Engineer: Which surface of the target, a restriction endonuclease from Flavobacteriales, does this antibody Fv cover?

Target: MIQTIENPETVKELLESIVTHLENRGYENIKADHPDYETPTKFIQQNDESELIPDVTARRNGSKYYFEIAQKTDKKDELVSKWKLLATMAHIKNSQFKVFVPHGSMQFTRRILKQNNIDAGVVSI

Starting design: VH: EVQLVESGGDLVKPGGSLKLSCAASGFIIRFFSMSWVRQTPDKRLEWVATILPLEDDTYYPDTVKGRFTISRDNAKNTLYLQMSSLKSEDTAMYYCTRTDNKKSLKGLVFVYWGQGTSVTVSS VL: NIMMTQSPSSLAVSAGEKVTMNCKSSQSVFNSRKKINALAWYQQKPGQSPKLLIYWASTRASGVPDRFTGSGSGTDFTLTISSVQTEDLAVYYCHQSLSFSDVTFGGGTKLEIK

This is the structural model for those sequences.
Amino acid sequence: MIQTIENPETVKELLESIVTHLENRGYENIKADHPDYETPTKFIQQNDESELIPDVTARRNGSKYYFEIAQKTDKKDELVSKWKLLATMAHIKNSQFKVFVPHGSMQFTRRILKQNNIDAGVVSI
Amino acid sequence: EVQLVESGGDLVKPGGSLKLSCAASGFIIRFFSMSWVRQTPDKRLEWVATILPLEDDTYYPDTVKGRFTISRDNAKNTLYLQMSSLKSEDTAMYYCTRTDNKKSLKGLVFVYWGQGTSVTVSS
Amino acid sequence: NIMMTQSPSSLAVSAGEKVTMNCKSSQSVFNSRKKINALAWYQQKPGQSPKLLIYWASTRASGVPDRFTGSGSGTDFTLTISSVQTEDLAVYYCHQSLSFSDVTFGGGTKLEIK
């Protein structure tokens, strides 16, 4: 998870609302990086063994989808690496990588996606 | 400390319009399903409108579809019900309600209720 | 739309008595994906807003006394008050919410205390 949100309790509430939103849209097997949910499958980077955990994963019509909360960050390289991986995994699984964008982060998010050729759906929240 | 305070109820003539407000505090309104439920003079409860979290999908029963619009202003943390083409059968106490996102309360369960605002549609 | 029928429409009992009231839906309100019955009970005391008592047919909401018990499945549901208290004077509504576009309430059961 990218640490761009100031209040951890607000991040937890947003994750809860994303899970509810996905349930309302027919997603199943929803996992979230949140204490009350099953943790999404981790990815281990080969070069330094660091862990990448998607904010949310879910399944719909047999396909696995990946979801992230977009926050402005000065750690852009880490964000780009994570989002490239998730977009690639979504493509392999014939699904989508989607980014939930809070108010005020849209320009940042679209710039990252465009400059790095990352295929992602964008959901304004 | 969840609080919901409705306002804007009034006496209006048939065919008129009215906008109800629900000021929310203690939570971020965009994160929850919010609904309007009305209670008619004979004490029957009737669901009127729902707006879903985040992407603002909306749902209405046929009795109000096309006449009522639910919306929210996230900056003001306020829910609205815009009513138009009002009829005498729209006379009711209008309640603002919120669901919960906890796993045990999934679905459209009206967990929190405001005190209501009264709408009378009469010639 | 799923029609909800409550019975009786009213009843009066003495404090301490057991009360049973019924709610029947015209179609099953069982959600097979979530494995829950999308059925809730609300209490509305005179001059007050409705208050959630029971959700998923049988789960008590926070702060609800354990004398209130919900049961049933599919189309037939029951609210039981094991020993009625004077503060239980209210109208009780059942409510189904199987889908976002079809949310309906029963007509209510008025409980009076002799």

Analyst: Mainly a helix near the N terminus, from E13 to R25, plus nearby E28 and the C-terminal residues V123 to I125. Binder residues carry VH or VL here, numbered sequentially along each chain; unprefixed residues are the target's. None of these binders has been made or tested, so structures and outcomes alike are computed.

Engineer: Does the first step, VL R33Y in CDR-L1, make the binder stickier?

Analyst: No, it is predicted to be less sticky. The arginine forms a salt bridge with E28, whereas tyrosine only grazes Y27, E28 and N29. Losing the charge pair is the likely cost, and the starting sequence remains the working design.

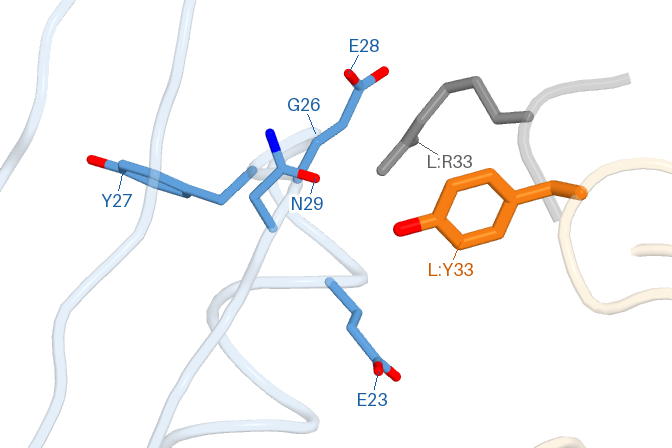
VL R33Y near Y27, E28 and N29, with the old side chain gray, the new one orange and target residues blue. Only one of the repeated predictions is pictured each time, with dashes for its possible hydrogen bonds; the text counts only contacts that most of the models share.

Engineer: How do you rate VH R30W, in CDR-H1?

Analyst: Most likely harmful to predicted binding. Arginine hydrogen-bonds to the backbone of S124 and rests against I125, while the tryptophan variant cannot be placed reliably. A rigid ring may be unable to match that flexible, polar reach. Arginine stays.

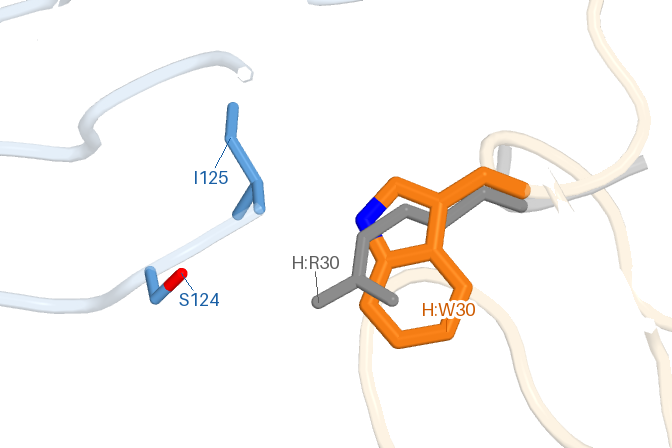
VH R30W beside target residues S124 and I125.

Engineer: What is the expected outcome of VH S33D, in the same loop?

Analyst: Probably much diminished binding, so it is dropped. The serine has no consistent target contact and the aspartate variant has no dependable pose, so contacts don't explain the loss.

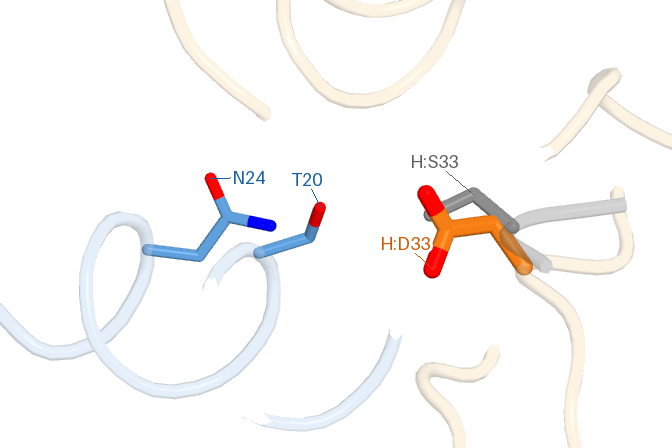
VH S33D with target residues T20 and N24.

Engineer: Is the binder stickier with VH D57E, in CDR-H2?

Analyst: No, about equally sticky in the prediction. Either acid forms a salt bridge with R25, suggesting that charge matters more than length here, although VH E55 stops leaning on R25. The working design keeps aspartate.

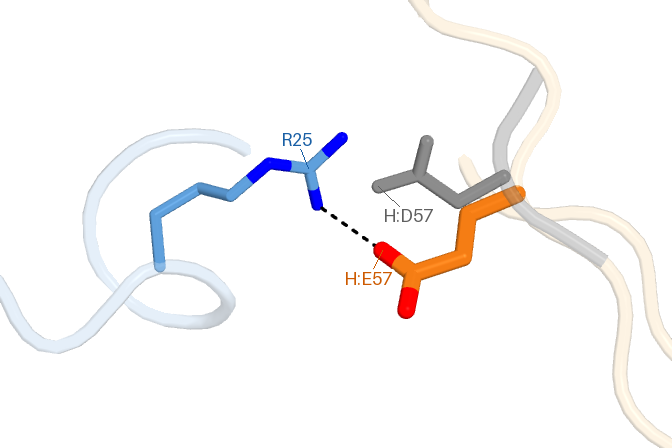
VH D57E next to target residue R25.

Engineer: Rate VH F31M, in CDR-H1.

Analyst: Very harmful to modelled binding, most likely. Phenylalanine lies against E13, L14 and S17, and with methionine the pose becomes uncertain. The flat ring plausibly covers this stretch of helix better than a flexible chain can, and it stays.

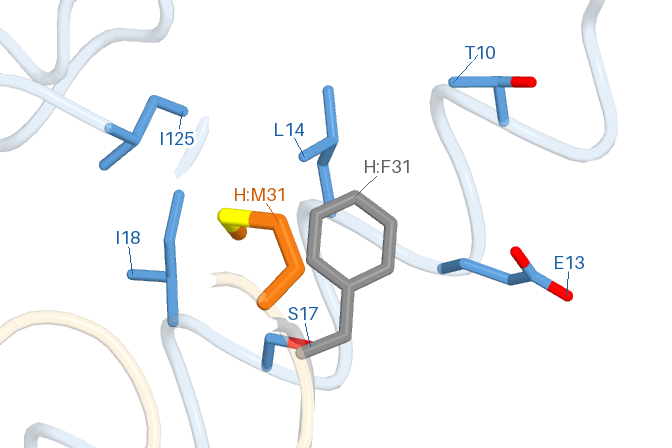
VH F31M among target residues E13, L14 and S17.

Engineer: What should we expect from VH E55V, in CDR-H2?

Analyst: Probably improved binding. Glutamate touches H21, R25 and V123 and forms a salt bridge with R25; valine keeps only the contact with H21. The contacts alone don't explain a gain, though a small nonpolar group may be cheaper to bury than a charge. VH V55 enters the working design.

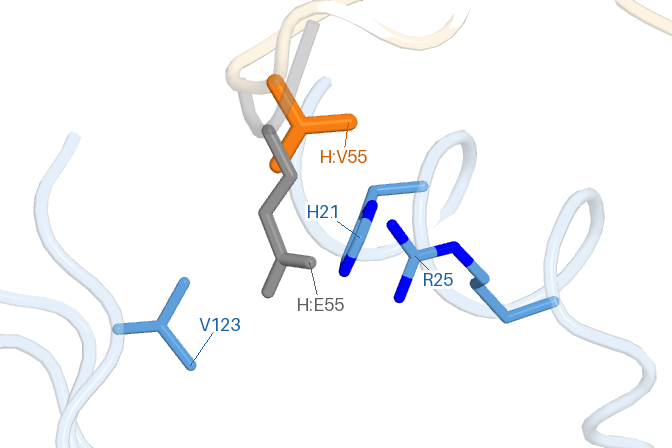
VH E55V with target residues H21, R25 and V123.

Engineer: Does VH N101R, in CDR-H3, make that design stickier?

Analyst: No, it is predicted to be far less sticky. Asparagine sits against E16 and hydrogen-bonds to T20. The arginine variant has no trustworthy placement, perhaps because the side chain is too long for a site so near the helix. Asparagine remains.

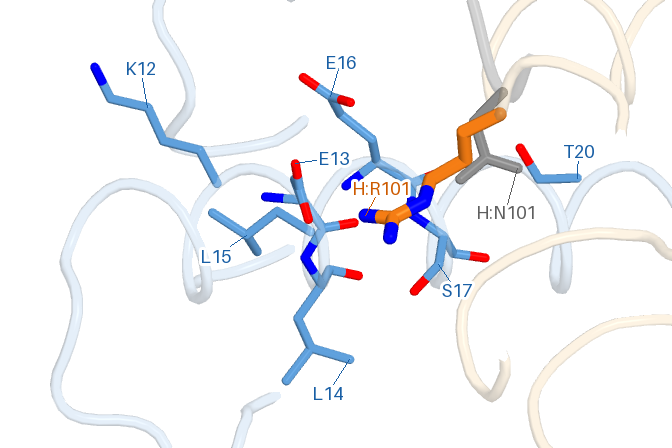
VH N101R laid onto the earlier design's pose, near target residues E16, S17 and T20.

Engineer: How does VH L54R, in CDR-H2, rate?

Analyst: Most likely very harmful to computed binding. Leucine nestles among S17, I18, H21 and I125, and no reliable pose emerges with arginine. That largely nonpolar patch presumably resists a long, charged side chain. The mutation is discarded.

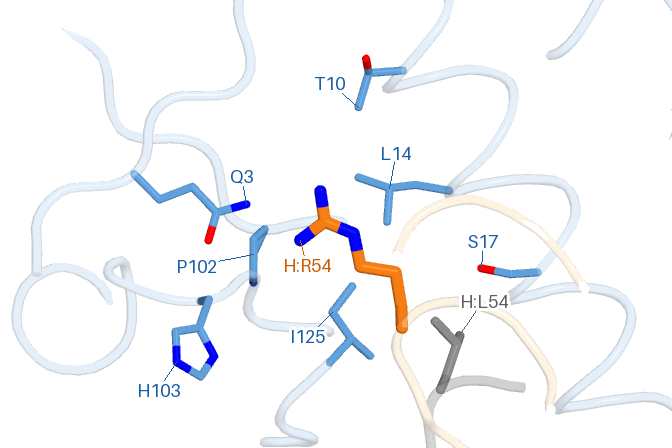
VH L54R with target residues L14, S17 and I125.

Engineer: And the expected result of VH F32Y, in CDR-H1?

Analyst: Probably improved binding. Phenylalanine makes no lasting contact with the target, but tyrosine hydrogen-bonds to E13. The added hydroxyl seems to supply a polar partner while preserving the ring. The working design now carries VH E55V+F32Y.

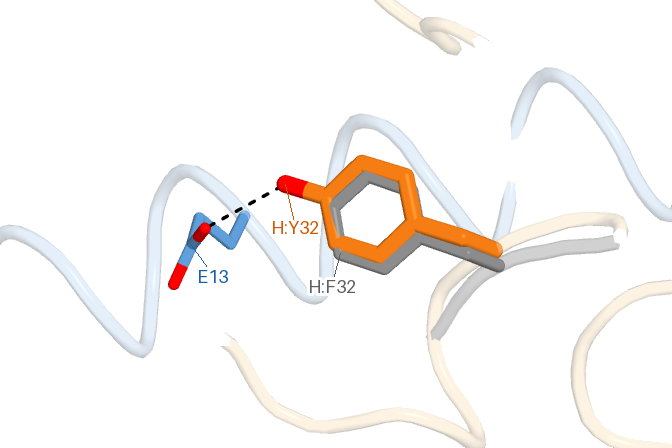
VH F32Y beside target residue E13.

Engineer: Does VH K106N, in CDR-H3, add stickiness?

Analyst: No, predicted stickiness is about equal. This lysine forms a salt bridge with E23 in the starting design, but only brushes it in the working design, as does asparagine. There appears to be little to lose or gain, and lysine is kept.

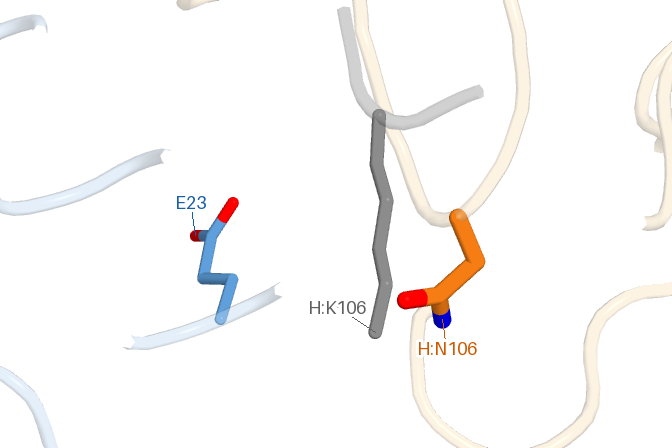
VH K106N near target residue E23, with the old binder laid onto the new pose.

Engineer: Rate VH L54Y, in CDR-H2.

Analyst: Very harmful to predicted binding, most likely. Leucine's fit against S17, I18, H21 and I125 gives way to an unresolved pose. Like arginine, tyrosine is both larger and more polar, and either property could be responsible. Leucine stays.

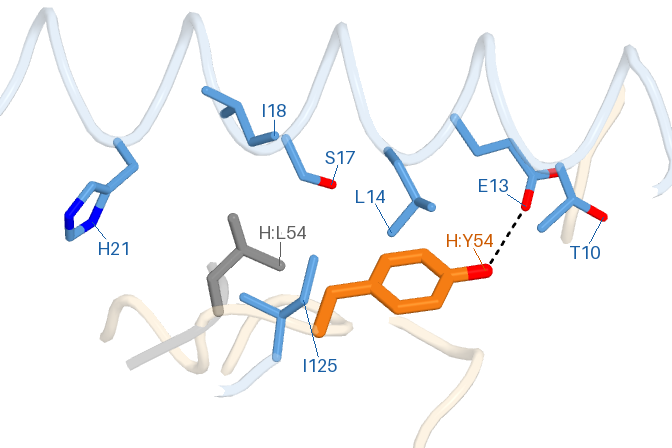
VH L54Y among target residues S17, I18, H21 and I125.

Engineer: What is expected of VH Y32G, in CDR-H1?

Analyst: Probably greatly diminished binding. Glycine removes the side chain that hydrogen-bonds to E13, and the variant cannot be positioned with confidence. Losing the ring may also loosen the loop. The working design retains tyrosine.

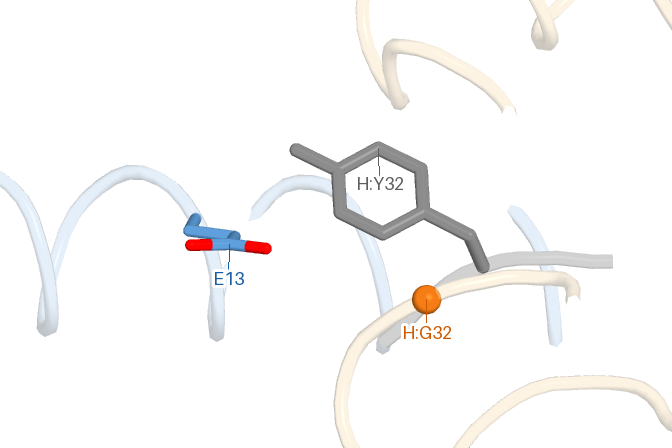
VH Y32G with target residue E13.

Engineer: Does VH L52Q, in CDR-H2, make it stickier?

Analyst: No, it is modelled as about equally sticky. Both side chains rest on N24, and glutamine adds a hydrogen bond to it. That bond may only repay the cost of taking an amide out of water. The mutation isn't carried forward.

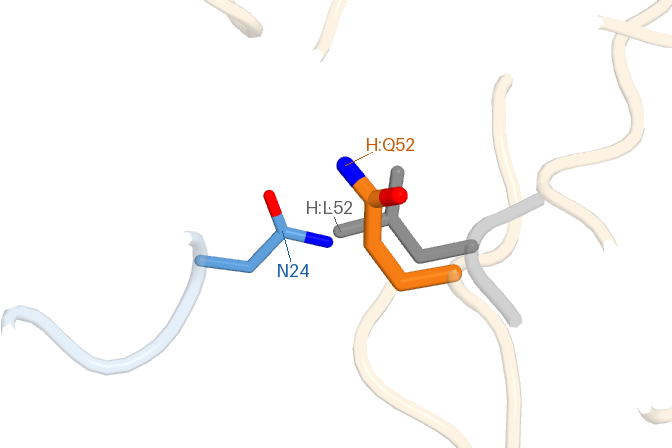
VH L52Q next to target residue N24.

Engineer: What is your rating of VH N101D, in CDR-H3?

Analyst: Most likely very harmful to predicted binding. In the working design, asparagine contacts E16 and T20 and hydrogen-bonds to T20; aspartate leaves the pose in doubt. It is nearly the same size, but cannot donate a side-chain hydrogen bond and may be repelled by E16. Taken with the arginine result, that suggests a compact, neutral residue suits this site. Asparagine is retained.

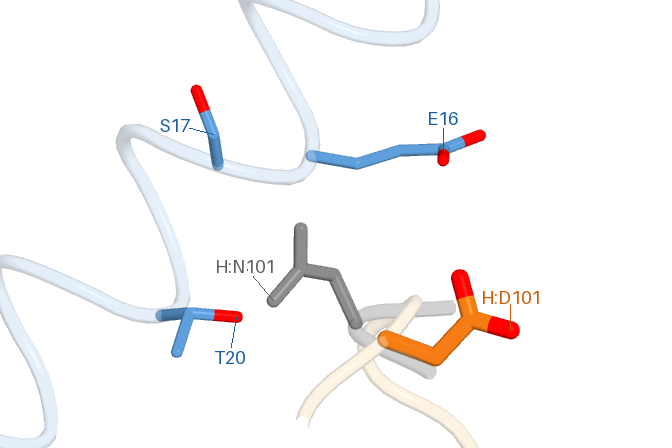
VH N101D laid onto the earlier design's pose, with target residues E16, S17 and T20.

Engineer: What outcome is expected for VH L54F, in CDR-H2?

Analyst: Probably diminished binding, though less severely than with arginine or tyrosine. Phenylalanine meets S17, I18, H21 and I125 just as leucine does, while elsewhere VH K102 loses contact with E16. Staying nonpolar seems to limit the damage, but the smaller, branched leucine apparently fits better and keeps its place.

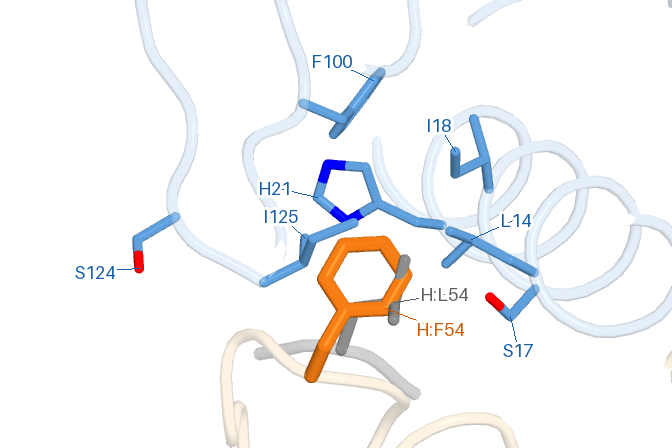
VH L54F among target residues S17, I18, H21 and I125.

Engineer: Does VH P53N, in the same loop, make the binder stickier?

Analyst: Yes, it is predicted to be stickier. Proline rests against T20, whereas asparagine hydrogen-bonds to both the backbone and the side chain of S17. Other contacts shift too: VH L54 gains L14 and loses H21, VH L52 comes away from N24, and VH K102 from E16. The new bonds plausibly outweigh those losses, and this step joins the working design.

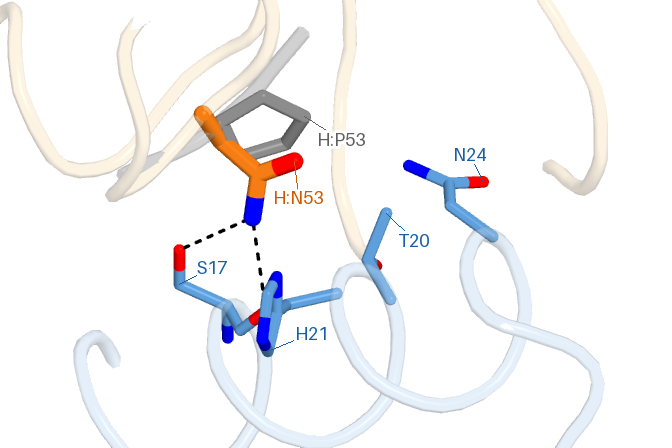
VH P53N with target residues S17, T20, H21 and N24.

Engineer: Which design is best overall?

Analyst: The one carrying VH F32Y+P53N+E55V, with VL unchanged. It is predicted to bind far better than the start, and its interface is modelled with confidence.

Final design: VH: EVQLVESGGDLVKPGGSLKLSCAASGFIIRFYSMSWVRQTPDKRLEWVATILNLVDDTYYPDTVKGRFTISRDNAKNTLYLQMSSLKSEDTAMYYCTRTDNKKSLKGLVFVYWGQGTSVTVSS VL: NIMMTQSPSSLAVSAGEKVTMNCKSSQSVFNSRKKINALAWYQQKPGQSPKLLIYWASTRASGVPDRFTGSGSGTDFTLTISSVQTEDLAVYYCHQSLSFSDVTFGGGTKLEIK

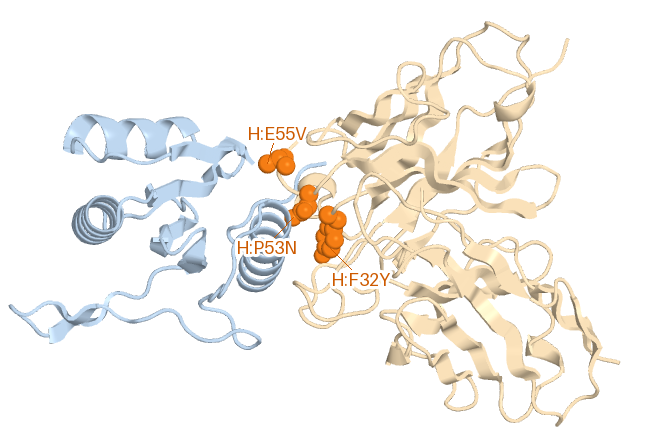
The whole final complex, with the target pale blue, the binder pale orange and the side chains of VH F32Y+P53N+E55V as orange spheres.

Engineer: So what does this target want from a binder?

Analyst: The predictions favor well-fitted nonpolar side chains along the helix: an aromatic ring at VH F31 over T10, E13 and L14, a branched aliphatic chain at VH L54 against L14, S17, I18 and I125, and a small one at VH V55 on H21. Alongside these, they favor neutral hydrogen-bonding groups, with VH Y32 reaching E13, VH N53 reaching S17 and VH N101 reaching T20.

Around the edges they favor charged residues with suitable partners: VL R33 for E28, either acid at VH position 57 for R25, and VH R30 for the backbone of S124. A salt bridge is no guarantee, though, since VH position 55 does better with valine. VH positions 52 and 106 tolerate the mutations tried without benefiting from them.

The predictions argue against larger residues at VH 54, especially polar ones, against arginine or aspartate at VH 101, and against aspartate at VH 33. They also disfavor giving up the rings at VH 31 and VH 32, or trading the arginines at VH 30 and VL 33 for aromatics.